Scientist: The target is an S24 family peptidase from an unclassified Paenibacillus, possibly just one domain: MPCNSPFLKILYQIISSWRRNMGKFSYRATDNSMSGDRIYIGDVLIIEETQSYLPNEICAIANQSDISMLEFRRVEETETGHRLKASNIEIKEEIREHVIIVGRVVMAYRTP

The starting nanobody, numbered sequentially rather than by an antibody scheme, is: EVQLVESGGGLVQAGGSLRLSCVASGIESLSDWVAWYRQPPGNERDWVATIFNDRIIYADSVKGRFTVSRDNAKNTLYLQMNSLEPEDTATYYCWDQLWAIWGQGTLVTVSS

This is the structural model for those sequences.
Amino acid sequence: MPCNSPFLKILYQIISSWRRNMGKFSYRATDNSMSGDRIYIGDVLIIEETQSYLPNEICAIANQSDISMLEFRRVEETETGHRLKASNIEIKEEIREHVIIVGRVVMAYRTP
Amino acid sequence: EVQLVESGGGLVQAGGSLRLSCVASGIESLSDWVAWYRQPPGNERDWVATIFNDRIIYADSVKGRFTVSRDNAKNTLYLQMNSLEPEDTATYYCWDQLWAIWGQGTLVTVSS
Repeated sequence: MPCNSPFLKILYQIISSWRRNMGKFSYRATDNSMSGDRIYIGDVLIIEETQSYLPNEICAIANQSDISMLEFRRVEETETGHRLKASNIEIKEEIREHVIIVGRVVMAYRTP
Repeated sequence: EVQLVESGGGLVQAGGSLRLSCVASGIESLSDWVAWYRQPPGNERDWVATIFNDRIIYADSVKGRFTVSRDNAKNTLYLQMNSLEPEDTATYYCWDQLWAIWGQGTLVTVSS
């Protein structure tokens, strides 16, 4: 497991820290990636901390470019990595070798 | 109105210490996801440290020298900075993910 990148090391530290506390947290959506599920910018998501997931669940994953942010995708395993699917039709699915699962979305609230 | 207000910045010699505060007003409490960032002169904003629920995570560049804490009764986030170096010179910002707000920043200048 090559962890030469400072960002990857920080992301690993975040994951290790979260393993010890099985809980829920709130997160305000910062994009419309899951708009097909009626999740829009500004909505408050309730995320259950977990590293496990099912293909039909919306996962919160650590953003590779900005560790203070999460991406939201459905995730499927592939032979070469993970297939990430947004429900926003304007966002193409991608294959990513390394994905850090932070949790899964269990509830969403529309803010006024 | 919702505000984050940083204070405690100033001029300090290398090797010295400062304690920054970030006071939240207009909300009942800081969220479960709060952070300190800094912006060195002429550079992009860099992540410094995060409190996420009961977990605390630091950037490698400040680990061992900086300590973040919070006082929920006072709606205040703290950053204790020890062993300051000229490279720590920056405007320091606090951030609350859920409320999507930044503070105004407080300037820390570390001279040799």

Colleague: Every structure and every effect on binding here is a computational prediction, not a measurement.

Scientist: Is N53W, in the binder's CDR2, beneficial, detrimental or neutral?

Colleague: Neutral, as predicted. Neither the small, polar asparagine nor the bulky tryptophan yields a reliable placement on the target, so the starting design remains the incumbent.

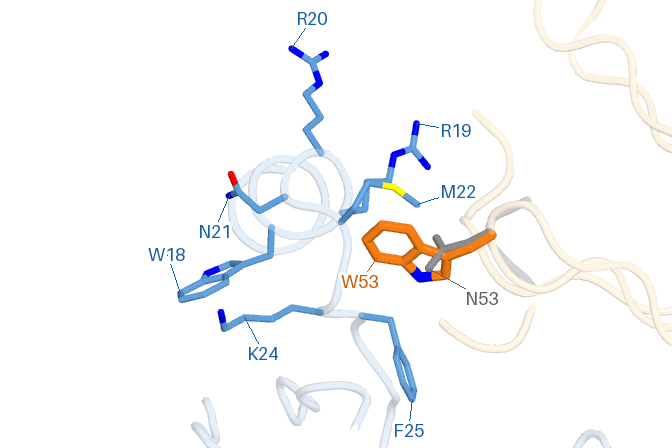
N53W near target Trp18, Arg19 and Phe25, with the old binder overlaid on the new pose; close-ups show old side chains gray, new ones orange and target residues blue. These views use one predicted model apiece and draw its polar contacts as dashes; the text follows the consensus of the predictions, so the two can differ.

Scientist: Does D54G in CDR2, with L98Y in CDR3, improve, impair or maintain binding?

Colleague: It likely impairs it. The binder loses a charge and gains an aromatic ring, but its position remains too uncertain for contacts to explain why.

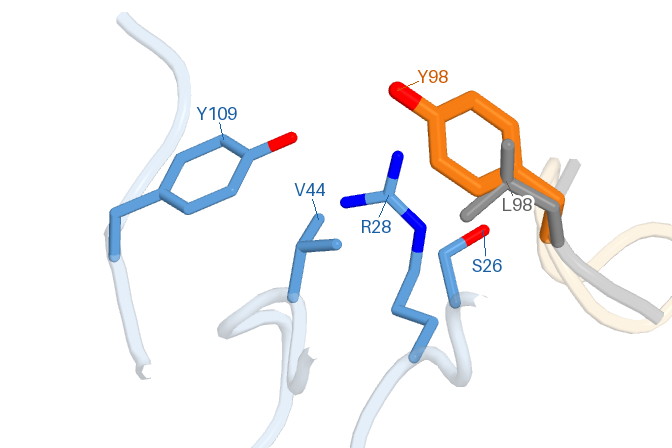
L98Y with target Ser26, Arg28, Val44 and Tyr109.

Scientist: Could R55E in CDR2, plus L98Q, give a tighter hold?

Colleague: No, a looser one is predicted. One change reverses a charge and the other makes a hydrophobic position polar. With no dependable pose, neither can be singled out.

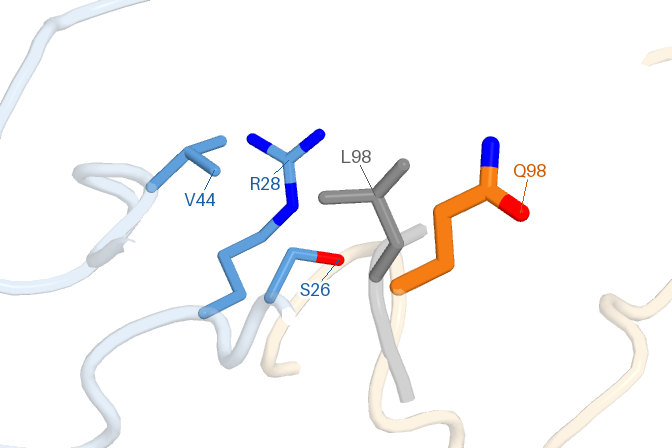
L98Q with target Ser26, Arg28 and Val44.

Scientist: Is F52Y in CDR2, together with L98I, likely to hurt?

Colleague: Yes, it is predicted to, though the changes only add a hydroxyl and move a branch. The docking remains unresolved.

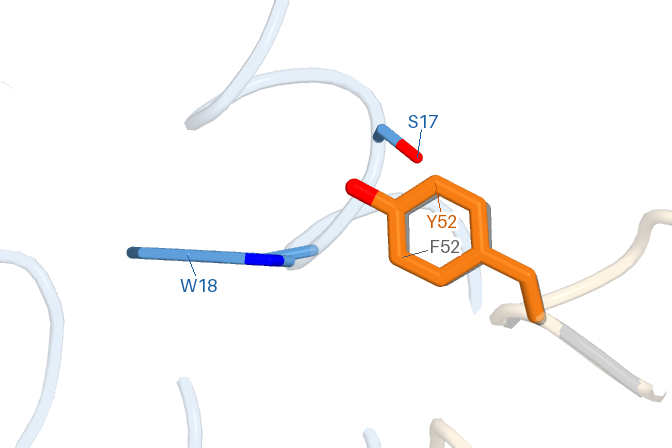
F52Y near target Ser17 and Trp18, with the old binder overlaid.

Scientist: Which binds more tightly, the incumbent or a variant with Q97Y and A100K in CDR3?

Colleague: The incumbent, by prediction. Adding a ring and a positive charge to this loop establishes no trustworthy interface.

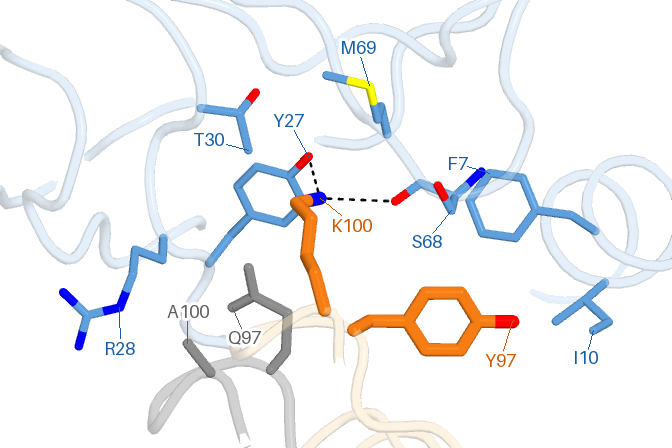
Q97Y and A100K with target residues including Tyr27, Arg28 and Thr30.

Scientist: True or false: R55V with L98P would outperform the incumbent.

Colleague: False, it is expected to underperform. Proline restricts the backbone and removes an amide hydrogen, while valine removes a charge, but the uncertain pose leaves the cause open.

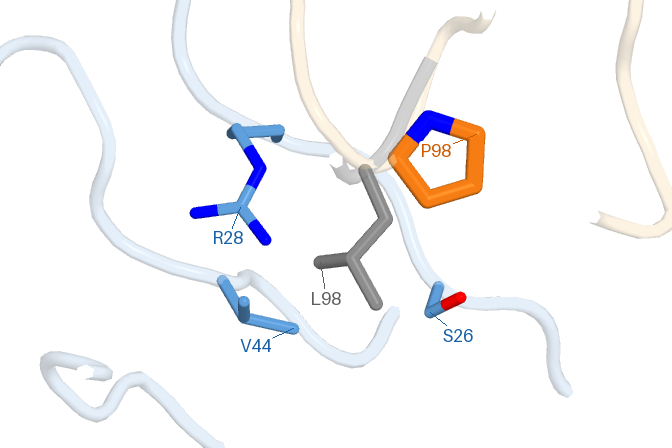
L98P with target Ser26, Arg28 and Val44.

Scientist: How would you label W33E in CDR1, combined with D54Q, R55Y and Q97A?

Colleague: Detrimental, in the predictions. Chemistry shifts in all three binder loops at once, and no clear binding arrangement emerges.

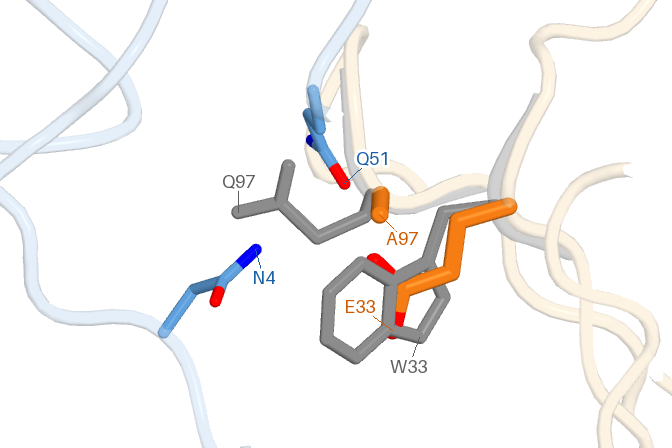
W33E and Q97A with target Asn4 and Gln51, with the old binder overlaid.

Scientist: What is your estimate for W33Y, F52R, R55I and Q97D together?

Colleague: They likely impair binding. The binder's charges are rearranged, but I can assign them no credible partners on the target.

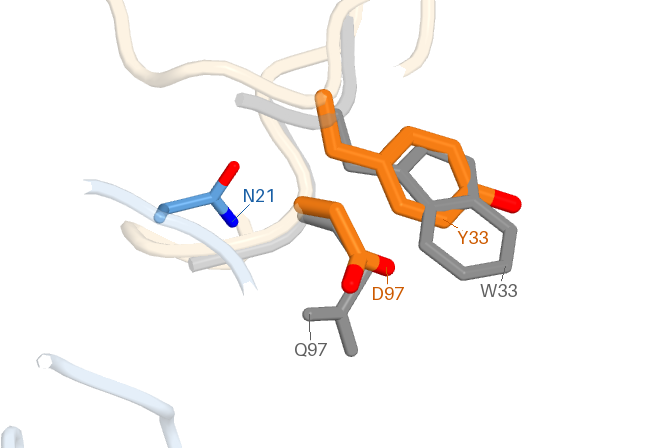
W33Y and Q97D with target Asn21, with the old binder overlaid.

Scientist: Could Q97D alone tighten the hold?

Colleague: No, the modelled hold is looser. The shorter, acidic side chain is unfavorable by itself here, though no reliable contacts show why. The starting design is still the incumbent.

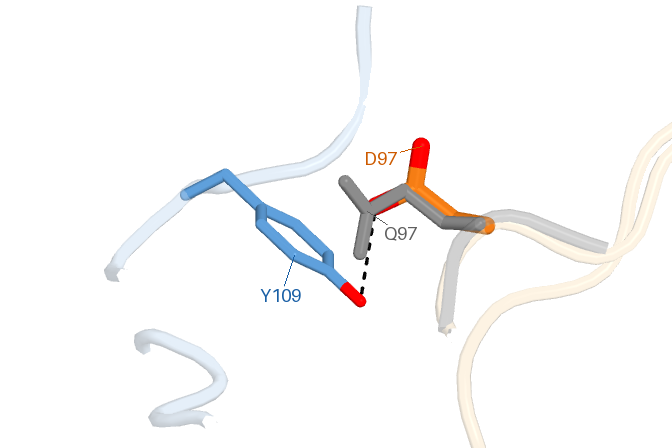
Q97D with target Tyr109, with the old binder overlaid.

Scientist: Would W33L, with I57F in CDR2, hurt the interaction?

Colleague: No, it is predicted to help greatly, and this variant becomes the incumbent. Where the placement was uncertain, binder Leu33 now rests against target Tyr27 and Ser68, and binder Phe57 against target Ile67. Leucine may fit where tryptophan was too bulky, and the phenyl ring may cover a hydrophobic patch, but their contributions cannot be separated.

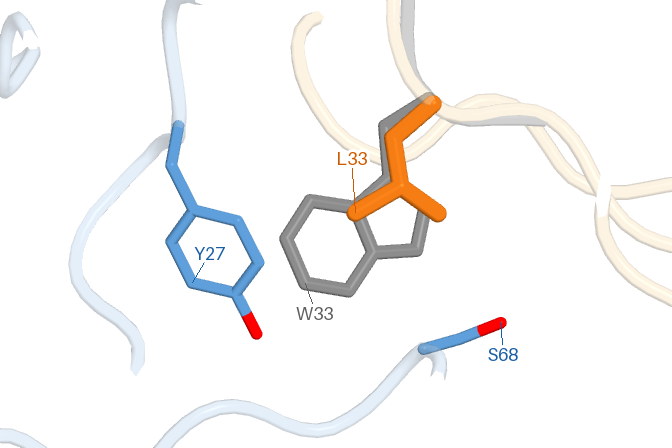
W33L with target Tyr27 and Ser68, with the old binder overlaid.

Scientist: Compare L98M with this incumbent: which binds more tightly?

Colleague: Neither; the predictions look equivalent, so Leu98 stays. Methionine keeps leucine's contact with target Val44 and backbone hydrogen bond to Arg28, while trading Tyr12 for contacts along target Ser26, Tyr27 and Arg28.

The pose also shifts. Binder Arg55 gains a salt bridge to target Glu49, but binder Asp32 loses target Phe25 and its bond to the Ser26 backbone, and binder Asn53 loses its bond to the target's Lys24 backbone. Gains and losses may cancel.

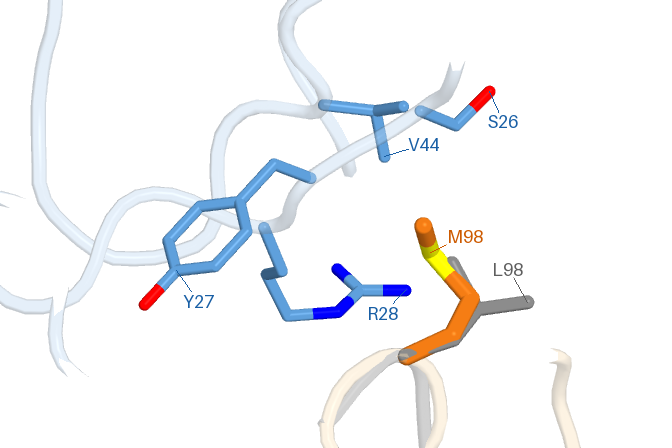
L98M with target Ser26, Tyr27, Arg28 and Val44, with the old binder overlaid.

Scientist: True or false: F52L would outperform the incumbent.

Colleague: True, in the predictions, and it takes over. The binder's phenylalanine touches target Phe25 and Leu70, whereas leucine touches only Phe25. That loss doesn't explain the gain, though a ring is evidently unnecessary here.

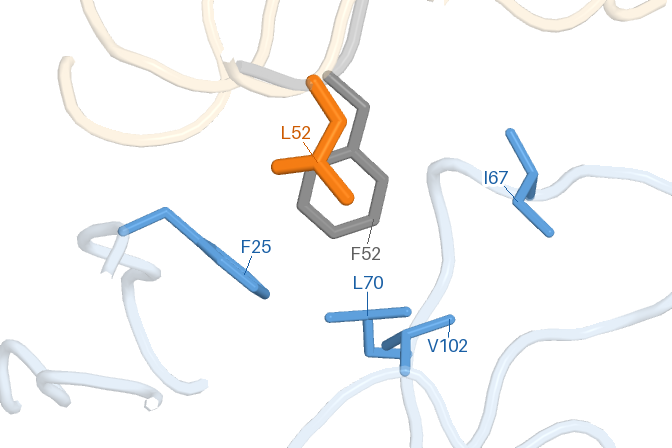
F52L with target Phe25, Ile67, Leu70 and Val102.

Scientist: Which label fits W95N with W99V, both in CDR3?

Colleague: Strongly detrimental, as modelled. Binder Trp95 lies against target Ser68 and Met69, and binder Trp99 against the helical target residues Leu8, Lys9 and Tyr12. Neither replacement keeps a steady contact. Binder Thr50 also loses target Ile67 and Ser68, although binder Tyr37 gains a hydrogen bond to Ser68. The broad rings probably supply surface that small side chains cannot, but neither is tested alone.

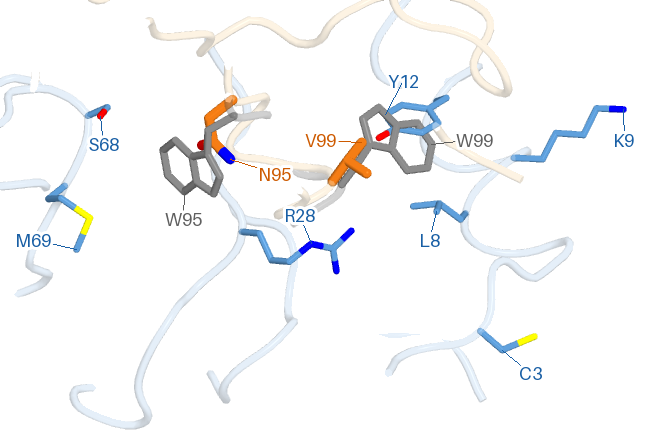
W95N and W99V with target residues including Leu8, Lys9, Tyr12, Ser68 and Met69.

Scientist: Does D32E, in CDR1, improve, impair or maintain binding?

Colleague: It likely maintains it, and the incumbent stands. The longer acid still touches target Phe25 and hydrogen-bonds to the Ser26 backbone, but loses aspartate's hydrogen bond to target Tyr12 and salt bridge to Arg19. Those two links seem dispensable in this setting.

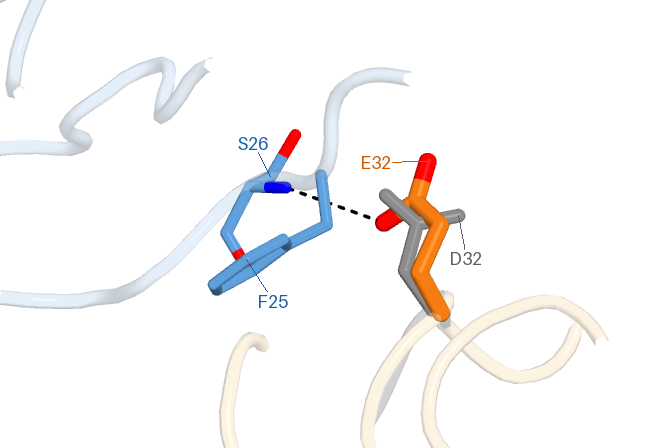
D32E with target Phe25 and Ser26, with the old binder overlaid.

Scientist: Could E28G in CDR1, with D32E, R55S and L98F, tighten the hold?

Colleague: No, a far looser hold is predicted, and the pose moves. Losing binder Glu28 removes a hydrogen bond to target Gln13, and losing binder Arg55 ends a glancing contact with target Val102. Binder Glu32 retains only target Phe25. Binder Phe98 keeps target Ser26, Val44 and the Arg28 bond, but loses Tyr12. Since D32E alone is neutral, the other changes or their combination probably matter.

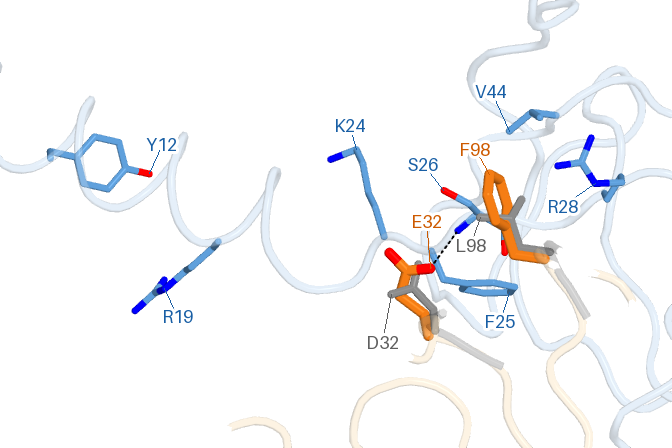
L98F and D32E with target residues including Tyr12, Arg19, Phe25, Ser26 and Val44.

Scientist: Are S29Q and D32E in CDR1, with L52R and I56K in CDR2, likely to hurt?

Colleague: No, they should help, by prediction, and all four enter the incumbent. Binder Arg52 keeps leucine's contact with target Phe25, adds Val102 and forms a salt bridge with Glu49. Its long chain and charged tip plausibly suit this mixed surface, although arginine here also appears in an unsuccessful variant of the starting design.

Binder Glu32 now keeps all of aspartate's links and also nestles against target Tyr12 and Arg19. Binder Gln29 grazes target Tyr12, as serine does, plus Arg20. Position 56 makes no lasting contact either way, and binder Trp47 loses target Ser65. No single change can take the credit.

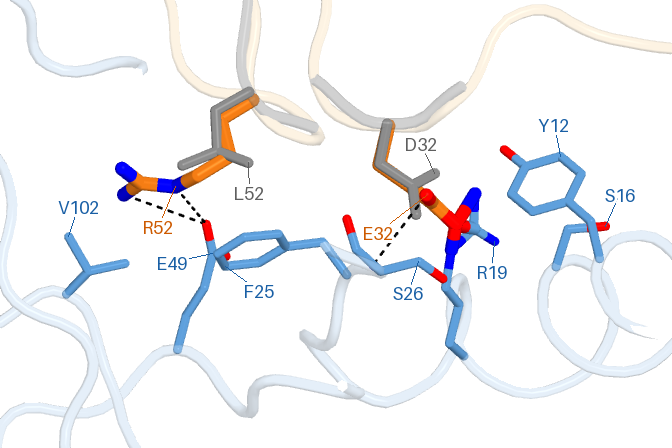
D32E and L52R with target residues including Tyr12, Arg19, Phe25, Glu49 and Val102.

Scientist: Which binds more tightly, the incumbent or a variant with S31Y, E32L and L33F in CDR1, plus A100Y?

Colleague: The incumbent, by a wide predicted margin. Binder Tyr31 loses serine's contact with target Tyr12. Binder Leu32 merely touches target Arg19, giving up Tyr12, Phe25, Ser26 and the salt bridge. Binder Phe33 adds target Phe25 to its contacts, and binder Tyr100 exchanges light contacts with target Met1, Pro2 and Arg28 for Thr30. Binder Leu98 also loses target Ser26. Dismantling the polar network at position 32 is a plausible cause, but is not isolated.

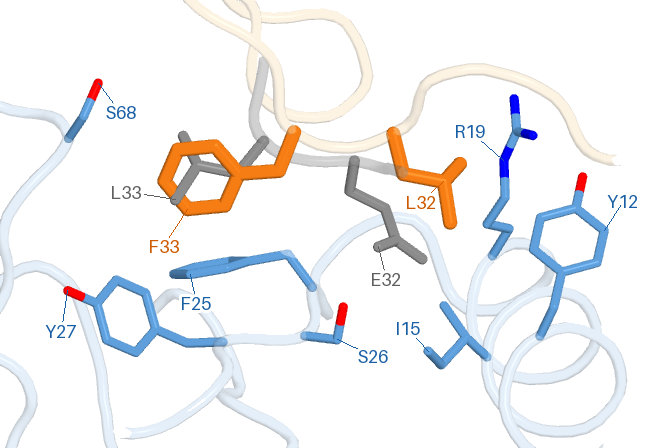
E32L and L33F with target residues including Tyr12, Arg19, Phe25, Tyr27 and Ser68.

Scientist: Which design is best overall?

Colleague: The one carrying S29Q, D32E, W33L, F52R, I56K and I57F, with a confidently modelled interface and far better predicted binding than the start: EVQLVESGGGLVQAGGSLRLSCVASGIEQLSELVAWYRQPPGNERDWVATIRNDRKFYADSVKGRFTVSRDNAKNTLYLQMNSLEPEDTATYYCWDQLWAIWGQGTLVTVSS

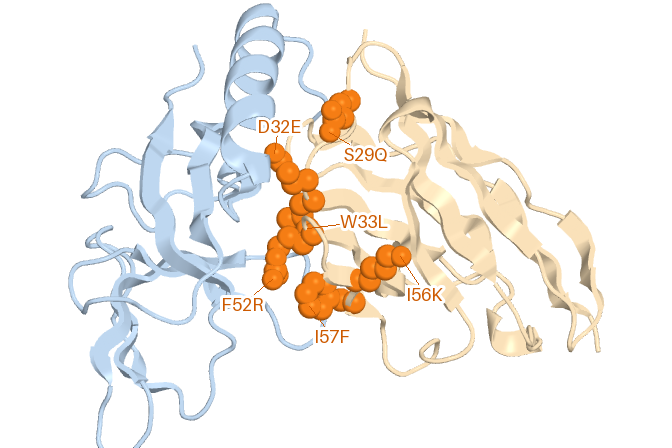
The final complex, with target pale blue, binder pale orange and side chains that differ from the start as orange spheres.

Scientist: What does this target want from a binder?

Colleague: The predictions favor a hydrophobic framework of contacts edged with polar ones. Binder Leu33 and Phe57 meet target Tyr27, Ser68 and Ile67, supported by binder Tyr37, Trp47 and Thr50 along target Asp66 to Ser68. In CDR3, they favor large rings at 95 and 99, covering target Met69 and the helix around Tyr12, glutamine at 97 beside target Tyr27 and Arg28, and leucine or methionine at 98 against target Val44.

For polar contacts, they favor either acid at binder position 32, near target Arg19 and the Ser26 backbone, Glu28 toward target Gln13, and binder Arg52, Asn53 and Arg55 around target Glu49.

They argue against shrinking both CDR3 tryptophans and against aspartate at 97. More tentatively, since the evidence comes from combined changes, they discourage aromatic rings at 33 or 98 and removing the CDR1 acids.